Interviewer: A tyrosine sits amid a hydrophobic patch on our target, the ATP-cone domain of the transcriptional repressor NrdR from Rhodopirellula baltica.

The target reads: VRVVKSDETREPFDREKIKRGIERACSKRAVTSDEIEKTVQKIEEAIYAEFDMEIPTATIGEVVLRKLATLDEVAYIRFASVYRDFDDAKD

The starting minibinder reads: MSSESSSSEITLRALEFFYNKLEKKLENGEISEKELDEILDALESFSGSRAARRVKREIIEMIREYKRRRQ

In silico complex, binder last:
Amino acid sequence: VRVVKSDETREPFDREKIKRGIERACSKRAVTSDEIEKTVQKIEEAIYAEFDMEIPTATIGEVVLRKLATLDEVAYIRFASVYRDFDDAKD
Amino acid sequence: MSSESSSSEITLRALEFFYNKLEKKLENGEISEKELDEILDALESFSGSRAARRVKREIIEMIREYKRRRQ
Repeated sequence: VRVVKSDETREPFDREKIKRGIERACSKRAVTSDEIEKTVQKIEEAIYAEFDMEIPTATIGEVVLRKLATLDEVAYIRFASVYRDFDDAKD
Repeated sequence: MSSESSSSEITLRALEFFYNKLEKKLENGEISEKELDEILDALESFSGSRAARRVKREIIEMIREYKRRRQ
């Protein structure tokens, strides 16, 4: 699965980028590393089940936020506030 | 006044969803003072479209009003 960014460029799907974003959102929260890894696995499964070839970056953000909504409310809002990092090529 | 991309629209929808969810939690008393302080802290670093910033302010005002009523 390839990620289509807002400028129409493509990059490989990178679960570790998603995991790092979730780890930052969960900083100092009572959320274990196991819970984070399971959440990343659910996101990955949803993406591969719903998309064959390509997924827009915006859609990835929606999938992540849906899973964070059941994990931790503070992590949800933290991730939403920095979501633009997944759409930017500044990495 | 700048136009925002599709990622900016998702941020707006995420904040609108969060407002509604937080409102219900406040009504039910299902969120701690510590969590509210952490939400406020997260929102301080927030940037985005004018619409998103307006919803952010509404969330902050809702939290502050809740805290005032409990004083």

How does the binder meet that tyrosine?

Designer: Its first helix sets A14, F17 and F18 against target Y76. Every structure and binding change here is a computed prediction, unconfirmed by measurement. Throughout, mutated residues are the binder's, and their partners are the target's.

Interviewer: Take I10M, R13Y and F46T. I10 touches A58, E62 and Y83, R13 forms a salt bridge with E62, and loop residue F46 meets S81.

Designer: Predicted binding is slightly weaker. M10 moves to F86, Y13 only grazes E62, and T46 loses steady contact. The missing salt bridge may contribute.

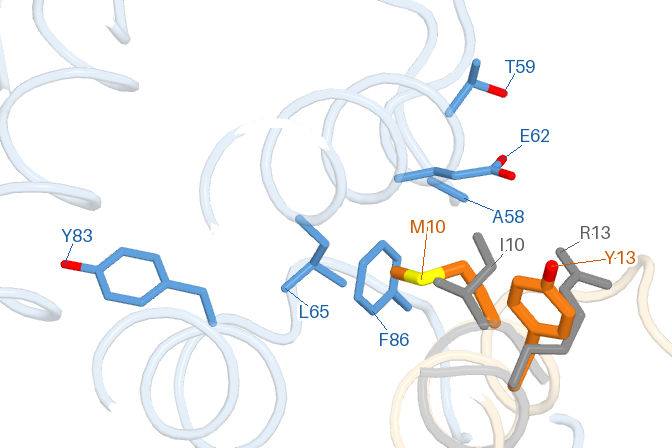
I10M and R13Y near target E62, Y83 and F86, with old side chains gray, new ones orange and target residues blue. These views use one predicted model apiece and draw its polar contacts as dashes; the description keeps to bonds found in a majority of the models.

Interviewer: What about A14W, E35L and F46H? A14 touches Y76, F46 touches S81, and second-helix E35 pairs with R29.

Designer: This variant scores below the start. W14 reaches E62 and L65, L35 meets E73, and H46 disengages. The binder shifts and loses salt bridges to E62 and R29, a plausible cost.

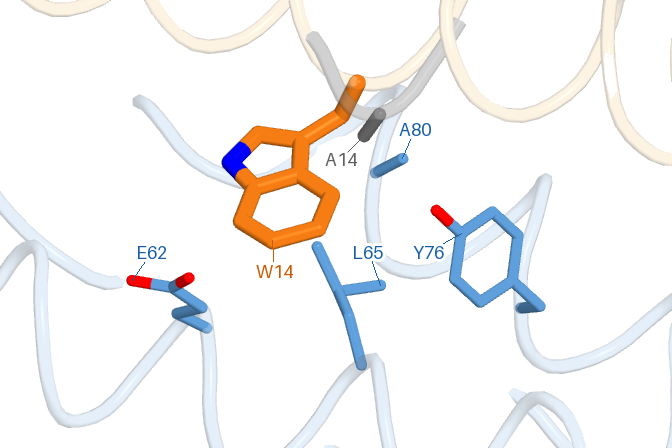
A14W near target E62, L65 and Y76.

Interviewer: And I10V with K21M? I10 lies against A58, E62 and Y83, while K21 pairs with E73 and hydrogen-bonds to A69's backbone.

Designer: It is predicted to bind slightly more tightly, becoming the best design so far. V10 keeps the same partners, and M21 rests against E73 without lysine's polar bonds. The contacts don't explain the gain.

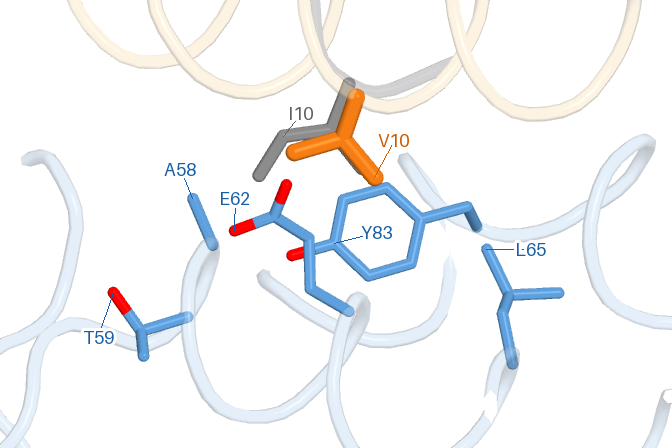
I10V near target A58, E62 and Y83.

Interviewer: From there, S2L, F17V and K25N? S2 has no steady partner, F17 covers A69 and Y76, and K25 touches E73.

Designer: Predicted binding is about unchanged, so these aren't kept. L2 reaches T59 and N25 hydrogen-bonds to E73, while V17 retains only Y76. Gains and losses may cancel.

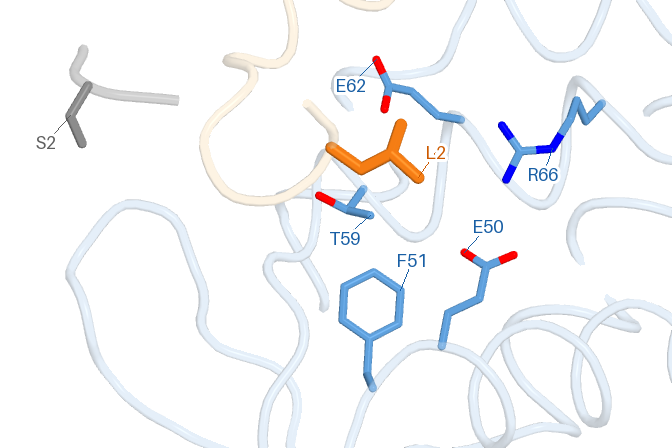
S2L near target T59, with the old binder laid onto the new pose.

Interviewer: What of A14F, F18M and L43W? A14 touches Y76, F18 spans E73, Y76 and I77, and second-helix L43 meets I77.

Designer: Predicted binding is far weaker, and the binder cannot be placed reliably. Reshaping so much hydrophobic surface may spoil the fit.

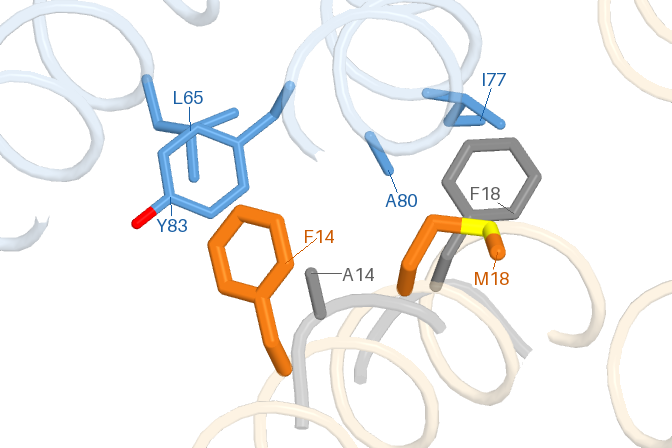
A14F and F18M near target L65, I77 and A80, with the old binder laid onto the new pose.

Interviewer: And S2H, S6W and A14Y? Binder S2 is free, S6 grazes A58, and A14 meets Y76, adding a backbone hydrogen bond.

Designer: That scores below the best design so far. H2 stays free, W6 touches target S6 and A58, and Y14 reaches G61, L65, A80 and Y83. Binder V10 loses A58 and A42 loses R78, so the rings may displace existing packing.

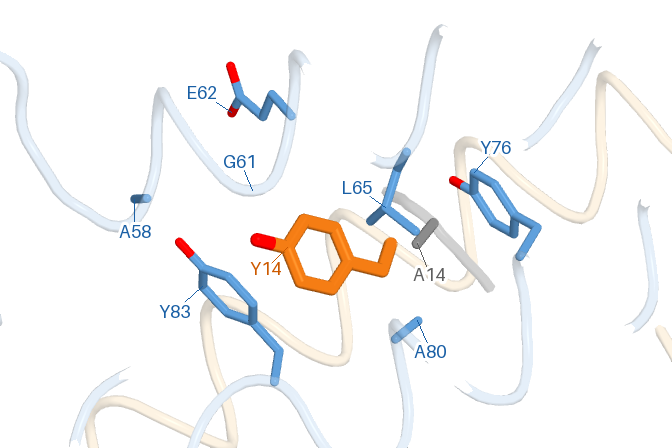
A14Y near target G61, L65, Y76 and Y83.

Interviewer: How about A14K and F46L, where alanine meets Y76 and phenylalanine meets A80 and S81?

Designer: The variant is predicted to bind far more weakly, with no dependable bound arrangement. Burying lysine's charge in a hydrophobic patch is a likely cause, though it isn't isolated.

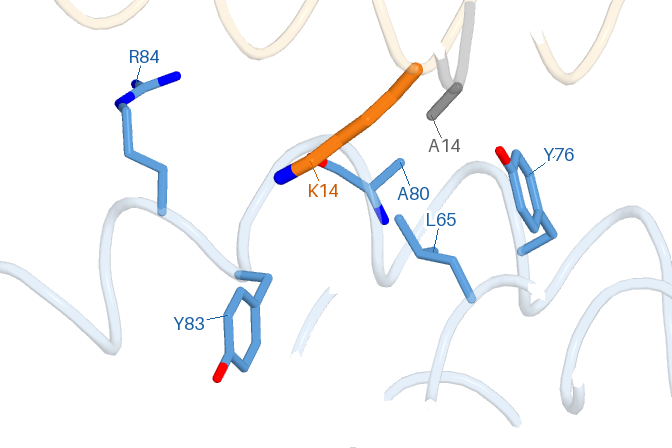
A14K near target L65, Y76 and A80.

Interviewer: Consider S2Y, A14W and F17Y. S2 is free, A14 and F17 share Y76, and F17 also touches A69.

Designer: It scores about level and isn't carried forward. Y2 stays free, Y17 meets R66 and Y76, and W14 spreads across a patch including L65, A80 and Y83. The binder shifts, apparently accommodating the bulk without net benefit.

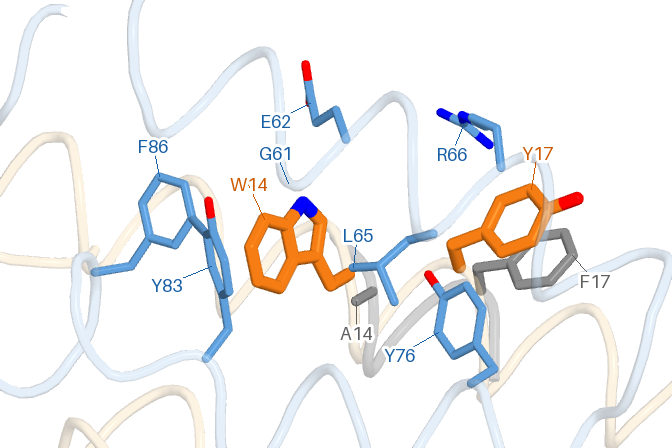
A14W and F17Y near target L65, R66, Y76 and Y83.

Interviewer: What about V10R, R13N and A42Y? V10 touches A58, E62 and Y83, R13 pairs with E62, and second-helix A42 meets R78.

Designer: It scores far below the best design so far, leaving no trustworthy structure to inspect. A buried charge, a lost salt bridge or crowding could each contribute.

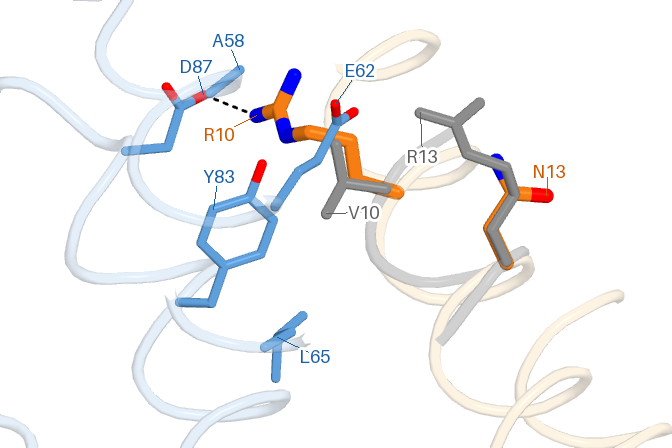
V10R and R13N near target A58, E62 and Y83.

Interviewer: And A14M with E38W? A14 sits on Y76, and second-helix E38 pairs with R29 and R78.

Designer: Predicted binding is weaker. M14 adds L65 and A80, and W38 lies across K28, R29, V74 and R78. That extra surface may not repay losing the salt bridges and binder V10's contact with A58.

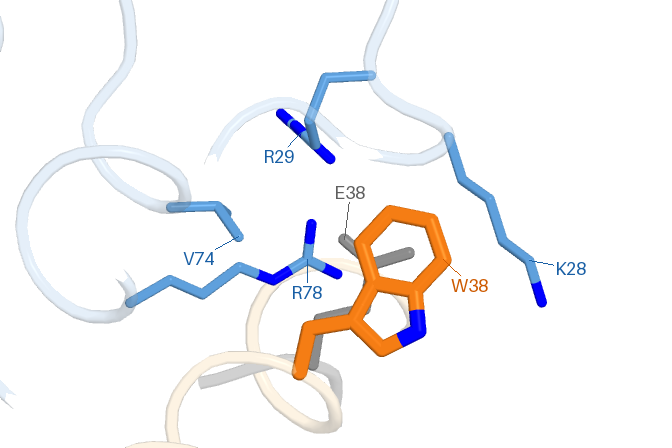
E38W near target K28, R29, V74 and R78.

Interviewer: Take S7D, S8E and S47K. First-helix S7 touches Y83, while S8 and loop residue S47 brush R84.

Designer: Predicted binding is probably weaker. D7 sits near the similarly charged D87, E8 only skims R84, and K47 finds no partner. There may be repulsion with little compensation.

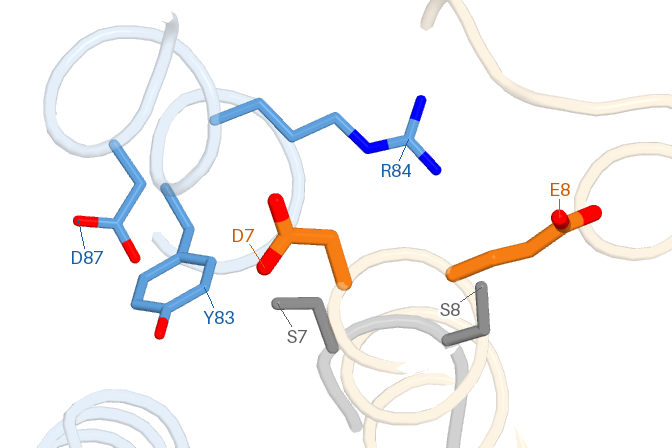
S7D and S8E near target Y83, R84 and D87.

Interviewer: Take S7D, S8D and T11V. Again S7 touches Y83 and S8 brushes R84, while T11 grazes A80 and Y83.

Designer: This is predicted to bind more tightly, and all three are kept. D8 forms a salt bridge with R84, and D7 and V11 both rest against Y83. The charge pair and nonpolar packing plausibly outweigh D7's continued closeness to D87.

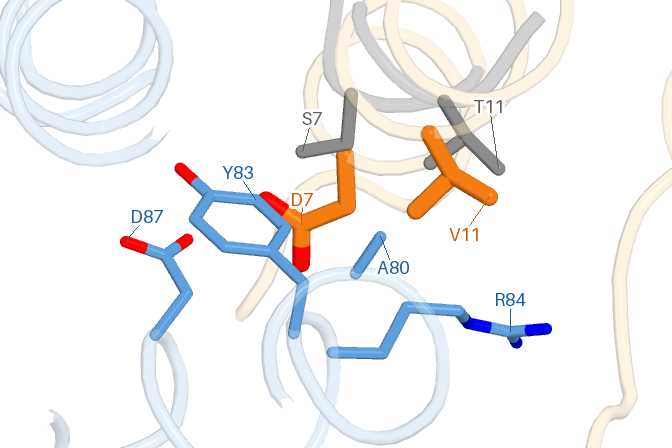
S7D and T11V near target A80, Y83, R84 and D87.

Interviewer: What of D7Y and R13K? D7 touches Y83 and D87, and R13 pairs with E62.

Designer: The pair scores below the best design so far. Y7 makes broad contact and hydrogen-bonds to D87, but K13 loses E62 and binder A14 loses its hydrogen bond to Y76. Lysine may lack arginine's reach, or the ring may unseat the helix.

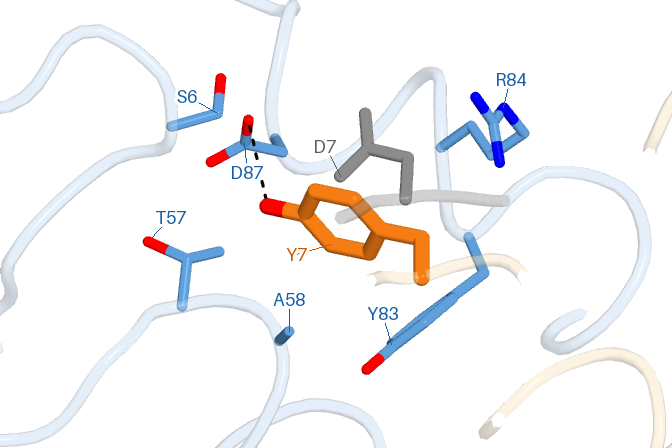
D7Y near target A58, Y83, R84 and D87.

Interviewer: And E38M, E44S and F46L? E38 pairs with R29 and touches V74, second-helix E44 is free, and F46 meets S81.

Designer: Predicted binding is stronger, so these are kept. M38 retains V74, S44 stays free, and L46 retains S81. Methionine may suit the nonpolar V74 while binder E35 still pairs with R29, but no mutation earns sole credit.

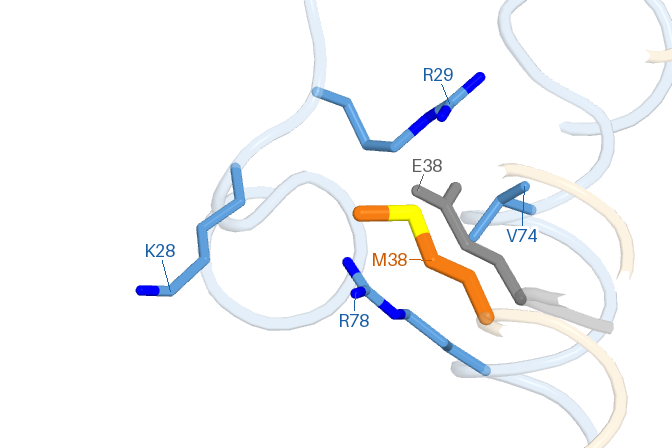
E38M near target R29, V74 and R78.

Interviewer: Which design is best overall?

Designer: The one carrying S7D, S8D, I10V, T11V, K21M, E38M, E44S and F46L, which is predicted to bind far more tightly than the start.

Its sequence is: MSSESSDDEVVLRALEFFYNMLEKKLENGEISEKELDMILDALSSLSGSRAARRVKREIIEMIREYKRRRQ

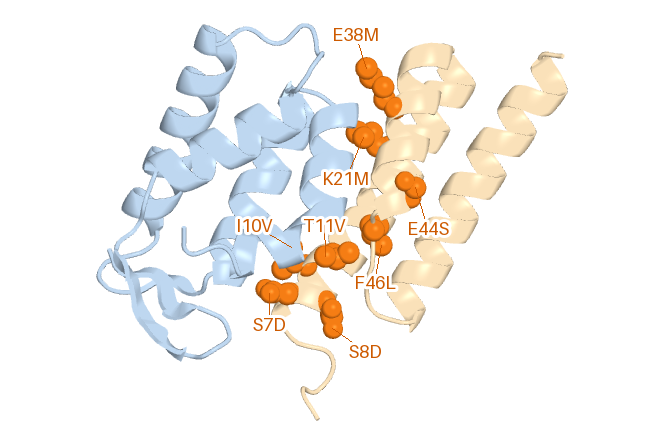
The final complex, with the target pale blue, the binder pale orange and side chains that differ from the start as orange spheres.

Interviewer: So what does this target want from a binder?

Designer: The predictions favor a hydrophobic center with charge pairs around it. Binder valines 10 and 11 meet target Y83, while A14, F17 and F18 surround Y76. Nonpolar side chains at binder positions 38, 39, 42 and 43 cover V74 and I77, with M21 against E73 and L46 against S81. At the edges, binder D8, R13 and E35 pair with target R84, E62 and R29, respectively.

Mutations come in groups, so the cautions are inferences. Avoid positive charge at binder positions 10 and 14, replacing R13, or large rings at 42 and 43. Keep position 14 small: tryptophan can be accommodated, but no variant enlarging that alanine improves predicted binding, even when it touches more of the target.